# Side-chain replacements in a minibinder against a nucleotidyl transferase domain

The surface covered by the binder comprised an N-terminal helix, two further helical segments, a short strand and neighbouring loops of the target, a polymerase nucleotidyl transferase domain-containing protein. Aliphatic and aromatic side chains lay there among charges of both signs.

Target sequence: MRKNLVDISLRLHKEKRKYFENYKIYCKRIKEIAESILGEVKVLVFGSVIKNKHQPTSDIDVLIISENLPQNFDERARIRTEIKSKIAPFSPFQIHLSTPEEFDNWYKNFLKDEYEEV

Starting sequence of the 92-residue minibinder: MSEMLRRFRRRFNSLVRELRRLLEAVESDDDDEVDDESLPKIALLKSSIKDVVHDFRFFFQFFSSYNGGGGVSEEDIEYLIFLIRFKRNFLN

Predicted structure:
């Protein structure tokens, strides 16, 4: 029984390796997908992947900044799911959505200079 | 804050319940280890639950800063800690 759960975890981690090795290409695609939904966006990549310190359980954190984000929490969740579904089924990308105001008030101080612009 | 917390809890519980249901279905199938249809659904559910955890962390920190901490209870802090541990232990 639990053998299938272990197999799922191992297969998911194996599938993630190519995304870490090629994350810049996939982040450019994420930006294109986000543009089709939200219009003009700014996209930043941060976290352990840009420091070359990622582990098999790591995520690739992608921040999408847009003036056109809805305020409604449930609608933001739908947008994130739509973006993820168009990337790939096994991707390690964690999508974060932010308005420019939210970026200036929160993410900017959290990230400092530890990000790459796509 | 209480209403927002209840919405987060409902969303989180619903997604976890669906993930558990799908994993149990995969465990009962002895034909193939995991089929091509089930694995992408599992991955998307895990990712969606991570989104809910992130949204709670964002709103928690935003409201803490805005209100000077006045609207944040020890129960909210304990729930945040639970969500962070859940993500680390079960979604990665």
């Amino acid at each position: 029984m639990r053998k299938n759960l272990v197999d799922i975890s191992l297969r998911l981690h194996k599938e993630k390796r190519k995304y870490f090795e090629n994350y810049k290409i996939y982040c450019k695609r994420i930006k294109e997908i986000a543009e089709s939904i939200l219009g003009e966006v700014k996209v930043l990549v941060f976290g352990s992947v840009i420091k070359n310190k990622h582990q098999p359980t790591s995520d690739i954190d992608v921040l999408i900044i847009s003036e056109n984000l809805p305020q409604n929490f449930d609608e933001r969740a739908r947008i994130r799911t739509e973006i993820k579904s168009k990337i790939a089924p096994f991707s390690p990308f964690q999508i974060h959505l932010s308005t420019p105001e939210e970026f200036d008030n929160w993410y900017k101080n959290f990230l400092k200079d530890e990000y790459e612009e796509v | 804050m209480s209403e927002m917390l209840r919405r987060f809890r409902r969303r989180f519980n619903s997604l976890v319940r669906e993930l558990r249901r799908l994993l149990e279905a995969v465990e009962s199938d002895d034909d193939d280890e995991v089929d091509d249809e089930s694995l992408p659904k599992i991955a998307l559910l895990k990712s969606s639950i991570k989104d809910v955890v992130h949204d709670f962390r964002f709103f928690f920190q935003f409201f803490s800063s805005y209100n000077g901490g006045g609207g944040v209870s020890e129960e909210d802090i304990e729930y945040l800690i639970f969500l962070i541990r859940f993500k680390r232990n079960f979604l990665n």

Nothing was tested at the bench, and all structures and effects on binding were computed predictions.

The binder had three helices, of which the second supplied most of the interface. That helix ran from target I8, L12 and F90, past target R80, K84 and Q94, to target W106 and Y107. Each mutant was made from the best binder so far, called the incumbent, and judged against it.

## F8L and Q61G

Compared with the starting design, F8L with Q61G produced tighter predicted binding and became the incumbent. In helix 1, leucine preserved the phenylalanine's contact with target F73. In helix 2, Q61 had rested against target W106, which glycine only grazed. Elsewhere, binder S47 gained a hydrogen bond to target Q94, while binder V26 lost one to target N4. These mixed changes did not clearly explain the gain.

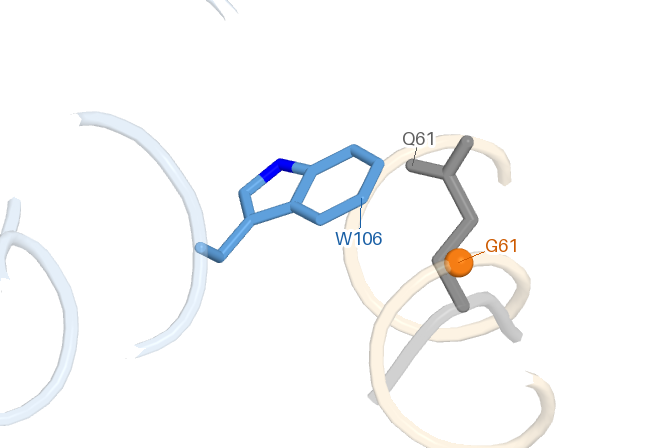
Q61G beside target W106, with the old side chain in gray, the new residue in orange and the target in blue. Each close-up shows one of several predicted models, with close polar atoms joined by dashes; some don't hold up in repeat predictions, and the text doesn't count them.

## D51Y and Y66D

The computed annotation for D51Y with Y66D was strongly affinity-reducing, and the mutant was discarded. In helix 2, D51 had formed salt bridges with target R80 and K84 and a hydrogen bond with target Q94, while Y66 had lain against target N105. The mutant could not be placed reliably. A bulky ring may have crowded the site around position 51, although Y66D could also have contributed.

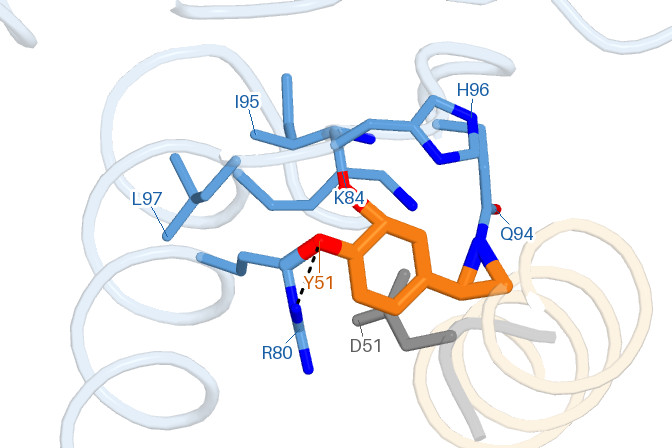
D51Y among target R80, K84, Q94 and H96.

## E27Y and K50A

Applied to the incumbent, E27Y and K50A were predicted to disfavor binding heavily and were dropped. E27 in helix 1 had contacted target N4. K50 in helix 2 had paired with target D59 and leaned on target Q94, despite the nearby positive charge of target K16. No dependable binding geometry emerged, so loss of the salt bridge remained only a plausible cause.

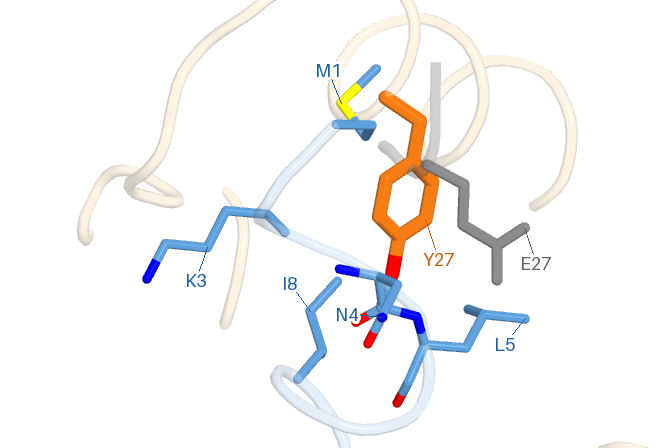
E27Y near target M1, N4 and L5.

## P40A and F62M

P40A with F62M gave tighter modelled binding than the incumbent, and both helix 2 replacements were carried forward. Proline had contacted target P89 and F90, of which alanine retained F90. Methionine settled against target W106, which phenylalanine had scarcely reached. A flexible chain may have fitted the indole better, and alanine generally suits a helix, but the two effects were not separated.

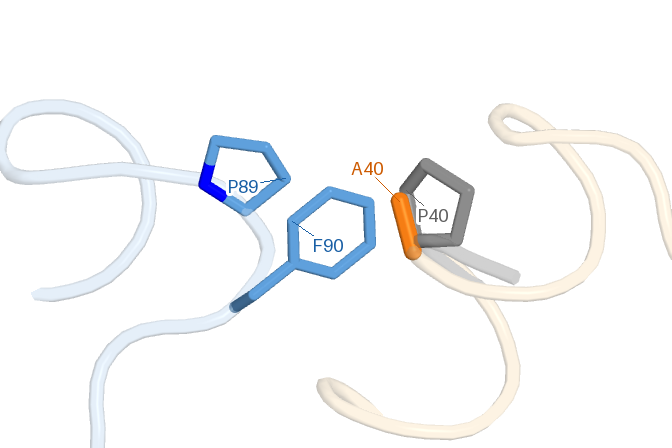
P40A beside target P89 and F90.

## V26T and M62V

V26T with M62V was classed as affinity-reducing in the prediction and was not kept. Position 26 in helix 1 retained its backbone hydrogen bond to target N4, and valine at 62 still met target W106. Binder K50, however, lost packing against target D59. A short, β-branched valine may have served helix 2 less well than methionine, or the added polarity at 26 may have been costly.

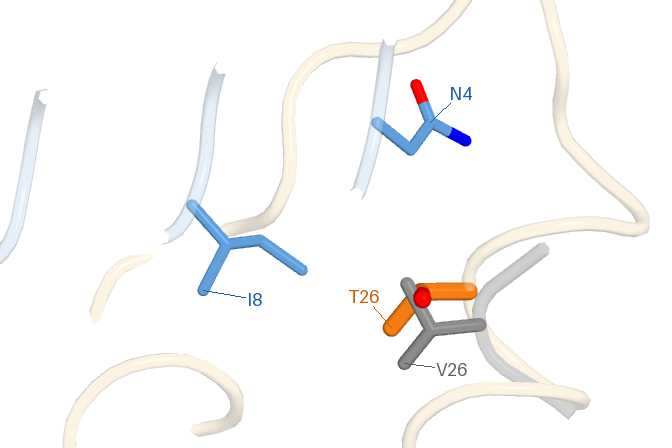
V26T beside target N4 and I8.

## I42A and D55E

Introduced into the incumbent, I42A and D55E sharply disfavored computed binding and were rejected. In helix 2, I42 had covered target I8, and D55 had formed a salt bridge with target R80. The mutant's placement was too uncertain to interpret. Alanine removed hydrophobic surface, whereas glutamate kept the charge but lengthened its reach, and either could have disturbed the fit.

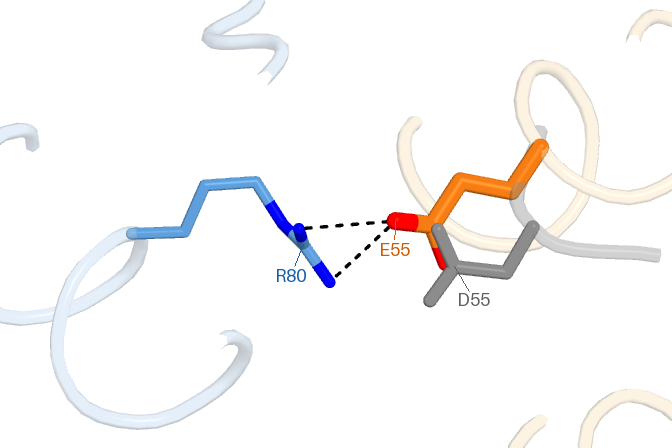
D55E beside target R80.

## R11K and D55N

Relative to the incumbent, R11K with D55N produced much looser predicted binding and was set aside. Binder R11 in helix 1 had no persistent target partner in the incumbent, whereas D55 paired with target R80. No trustworthy complex was obtained. Since lysine preserved a charge and asparagine removed one, loss of the salt bridge was the likelier explanation.

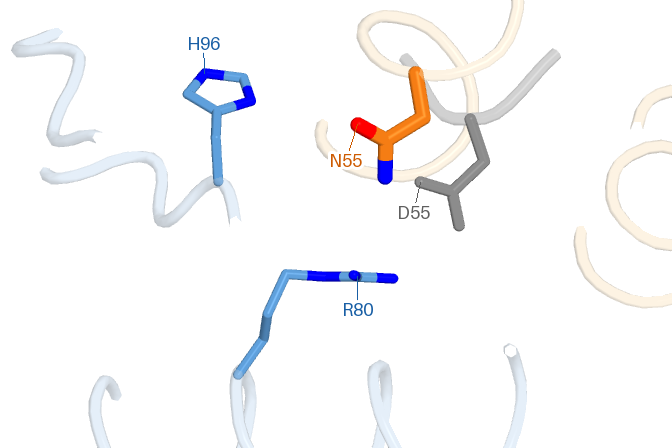
D55N near target R80 and H96.

## A43V, D51G and F56A

The predicted annotation for A43V, D51G and F56A together was affinity-enhancing, and this helix 2 mutant became the incumbent. Valine engaged target L12, which alanine had only brushed. Glycine gave up the salt bridges to target R80 and K84 and the hydrogen bond to target Q94, but its backbone hydrogen-bonded to R80. Position 56 made no lasting target contact in either form.

The charge at 51 was therefore dispensable in this combination. Taken with the tyrosine mutant, the result suggested that size mattered more there, although better hydrophobic packing by V43 might have offset a cost.

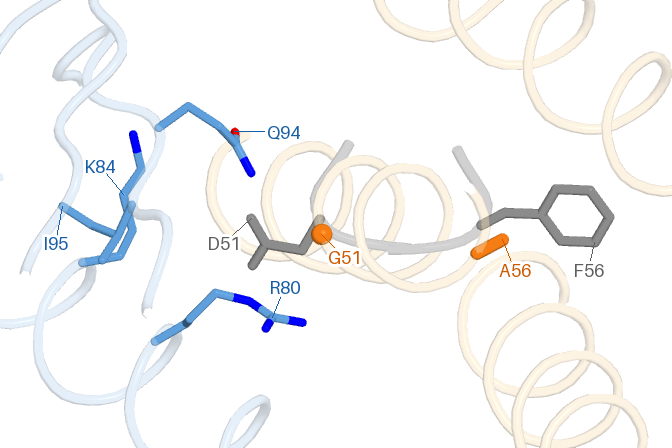
D51G and F56A, with target R80, K84, Q94 and I95.

## F58L

Applied alone, F58L favored modelled binding and was retained. In helix 2, leucine kept the contacts with target E102, W106 and Y107 but relinquished target F73. Binder L8 now met F73, and binder M62 gained target E102 and N105. The smaller hydrophobic side chain may have let its neighbours settle closer.

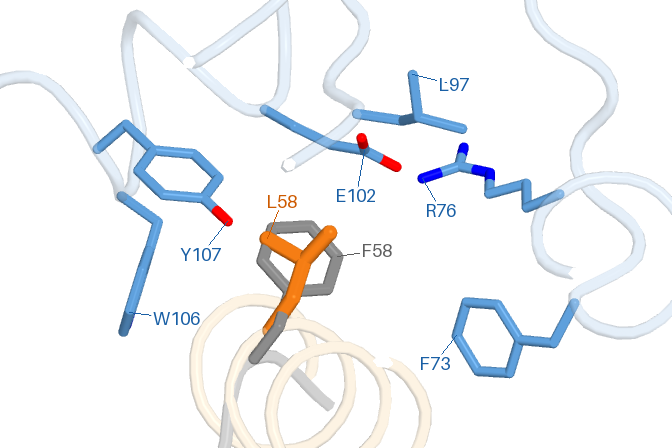
F58L among target F73, E102, W106 and Y107.

## H54N and I84L

H54N with I84L was expected to bind more tightly than the incumbent and succeeded it. In helix 2, asparagine stayed against target H96 without the histidine's hydrogen bond, while binder R57 gained contact with target W106. Position 84 in helix 3 had no regular target partner before or after. An easier fit at 54 or better packing within the binder could have accounted for the gain.

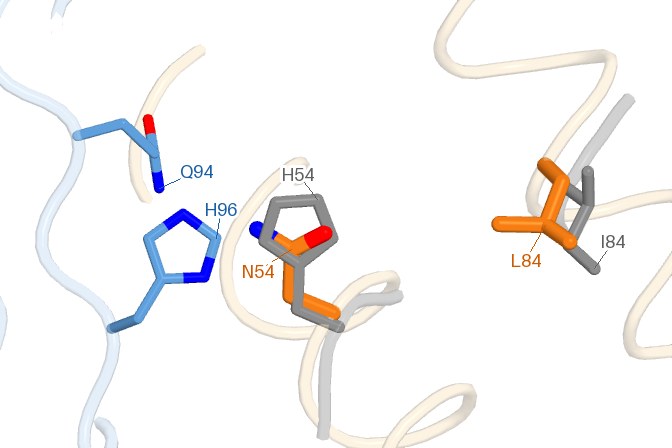
H54N and I84L, with target Q94 and H96.

## R7L and E27R

The computed verdict on R7L with E27R was affinity-reducing, and the incumbent stood. Both lay in helix 1, where position 7 only skimmed target D74 in either form. Arginine at 27 lost the glutamate's contact with target M1, and neighbouring V26 lost its backbone hydrogen bond to target N4. A positive charge may have been unwelcome near target R2 and K3.

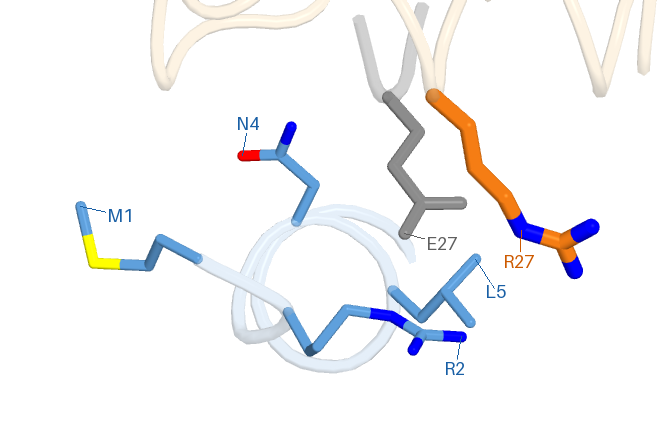
E27R near target M1, R2, N4 and L5.

## R11V and L58R

In the incumbent, R11V and L58R were predicted to disfavor binding and were not adopted. Binder R11 had by then acquired a salt bridge with target D74, which valine could not form, although it touched target F73 and D74. Arginine at 58 still met target W106 and Y107 and paired with target E102, but it also approached target R76. That repulsion or the lost bridge may have outweighed the new pairing.

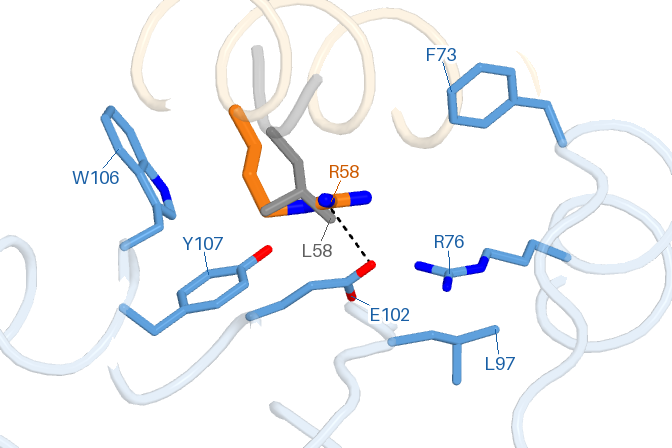
L58R among target R76, E102, W106 and Y107.

## N54G and L58R

N54G with L58R produced far looser computed binding than the incumbent and was discarded. Glycine lost the contact with target H96. Arginine hydrogen-bonded to target Y107, but this time lay near target R80 and formed no salt bridge with target E102. Both L58R mutants thus brought like charges together, and removing the side chain at 54 may have deepened the loss here.

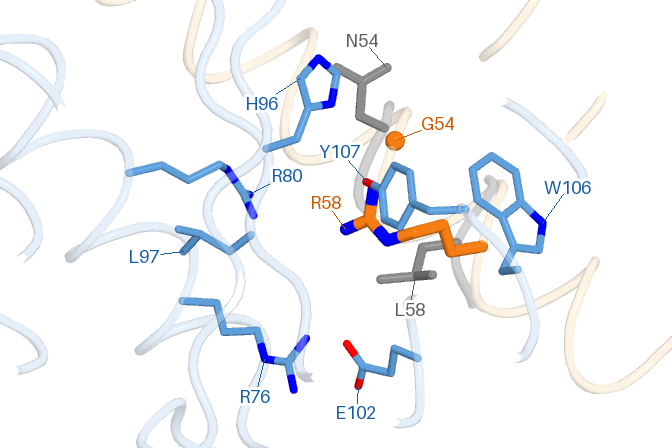
L58R and N54G, with target R80, H96, W106 and Y107.

## L39M

The predicted annotation for L39M was affinity-neutral, so leucine remained. Near the start of helix 2, methionine preserved contacts with target R11, L12 and F90 but lost target I8. Elsewhere, binder R7 gained a salt bridge with target D74. The patch appeared to accept either hydrophobic side chain.

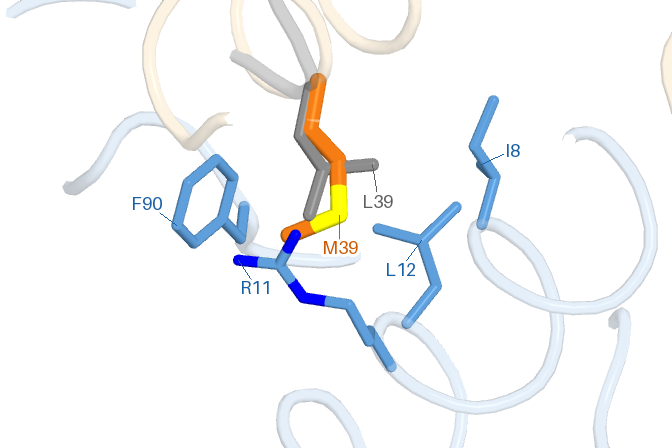
L39M among target I8, R11, L12 and F90.

## F59Y

Applied to the incumbent, F59Y was binding-neutral in the model and was not carried forward. Both rings lay against target F73 from helix 2. The added hydroxyl found no target partner, suggesting that the shared aromatic ring supplied the useful contact.

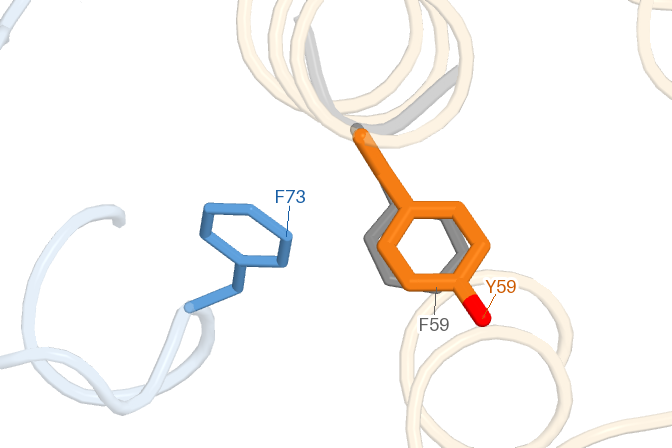
F59Y beside target F73.

## S47K and D55E

Against the incumbent, S47K with D55E gave much weaker predicted binding and was rejected. S47 in helix 2 had sat against target K84 and hydrogen-bonded to target Q94 through both backbone and side chain. D55 had contacted target F73 and paired with target R80. The mutant had no reliable docked arrangement. A long, positive lysine probably fitted poorly beside K84, but D55E had already appeared in one large loss and might have sufficed.

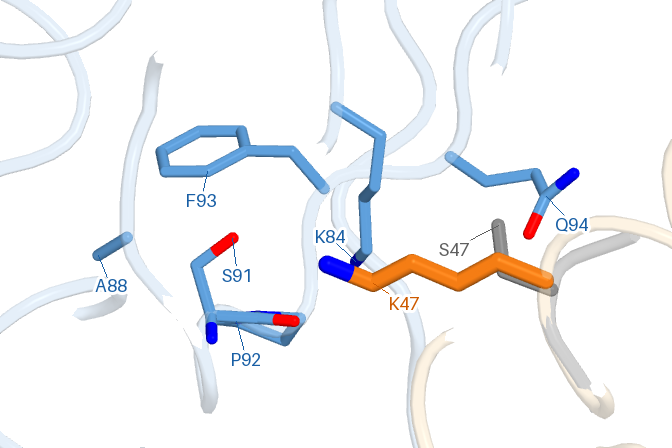
S47K laid onto the earlier design's pose, near target K84, F93 and Q94.

## D29S and E74R

D29S with E74R was computed to be affinity-neutral, leaving the incumbent in place. In the loop after helix 1, serine made a glancing contact with target M1, where aspartate had no stable partner. Position 74 in helix 3 engaged the target with neither charge. Their peripheral locations probably explained the tolerance.

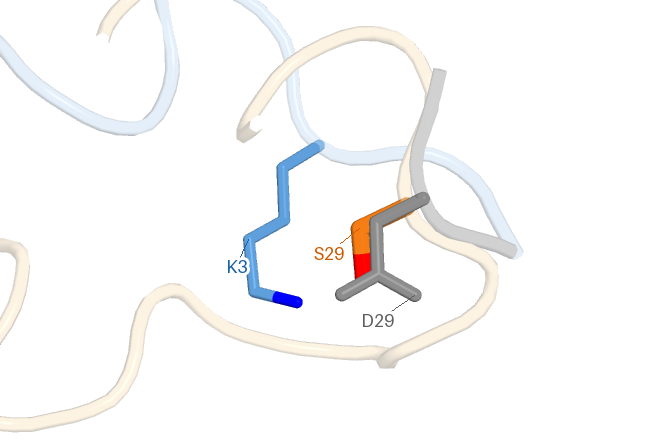
D29S near target K3.

## G61T

Introduced alone, G61T disfavored predicted binding, and glycine was kept. Threonine made fuller contact with target W106, but binder N54 lost target H96 and binder L58 lost target Y107. A side chain here may have displaced helix 2, an inference consistent with the earlier gain when glutamine was removed alongside F8L.

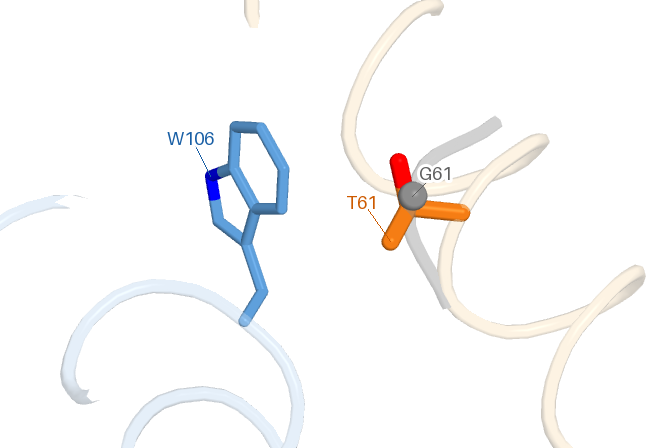
G61T beside target W106.

## S65K

Compared with the incumbent, S65K produced equivalent modelled binding and was not adopted. Near the end of helix 2, serine's hydrogen bond to the backbone of target N105 gave way to lysine packing against the same residue, apparently an even exchange.

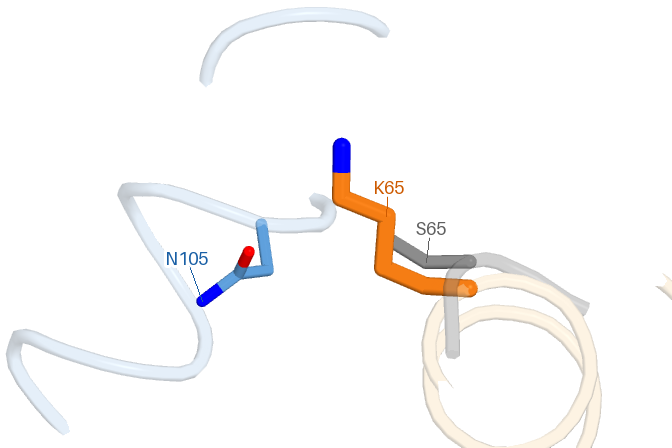
S65K beside target N105.

## The resulting design and the target's preferences

The best design was the incumbent established by H54N and I84L, which also carried F8L, P40A, A43V, D51G, F56A, F58L, Q61G and F62M. It was predicted to bind far better than the start, and its interface was modelled with confidence.

Final sequence: MSEMLRRLRRRFNSLVRELRRLLEAVESDDDDEVDDESLAKIVLLKSSIKGVVNDARLFFGMFSSYNGGGGVSEEDIEYLIFLLRFKRNFLN

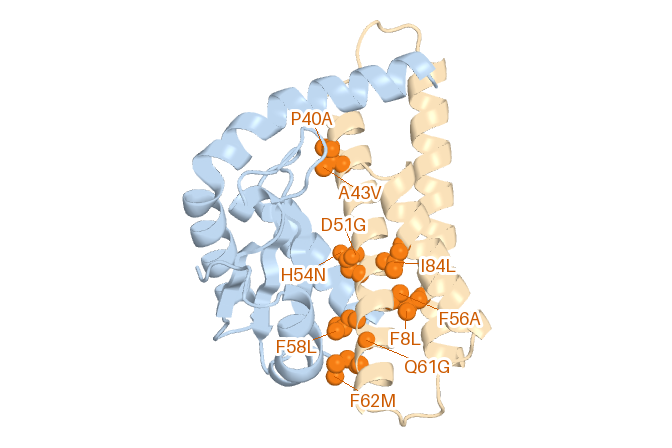
The whole final complex, with the target in pale blue, the binder in pale orange and side chains that differ from the start as orange spheres.

The predictions favored a binder whose second helix was hydrophobic toward both ends of its contact face and small or polar in the middle. At one end, aliphatic residues at binder positions 39, 42 and 43 covered target I8, L12 and F90, with methionine tolerated at 39. At the other, binder L58 met target W106 and Y107, binder M62 met target E102 and N105, and either phenylalanine or tyrosine at 59 met target F73. Leucine over phenylalanine at 58 and glycine over threonine at 61 were the preferences isolated by single replacements.

In the middle, the evidence came from combined replacements. It favored binder S47 for hydrogen bonding to target Q94, binder K50 and D55 for salt bridges to target D59 and R80, a small residue at 51, and asparagine at 54 against target H96. The predictions argued against bulk at 47 or 51, lengthening or neutralizing D55, stripping the side chains at 42, 50 or 54, and placing arginine at 27 or 58 near the target's own positive charges.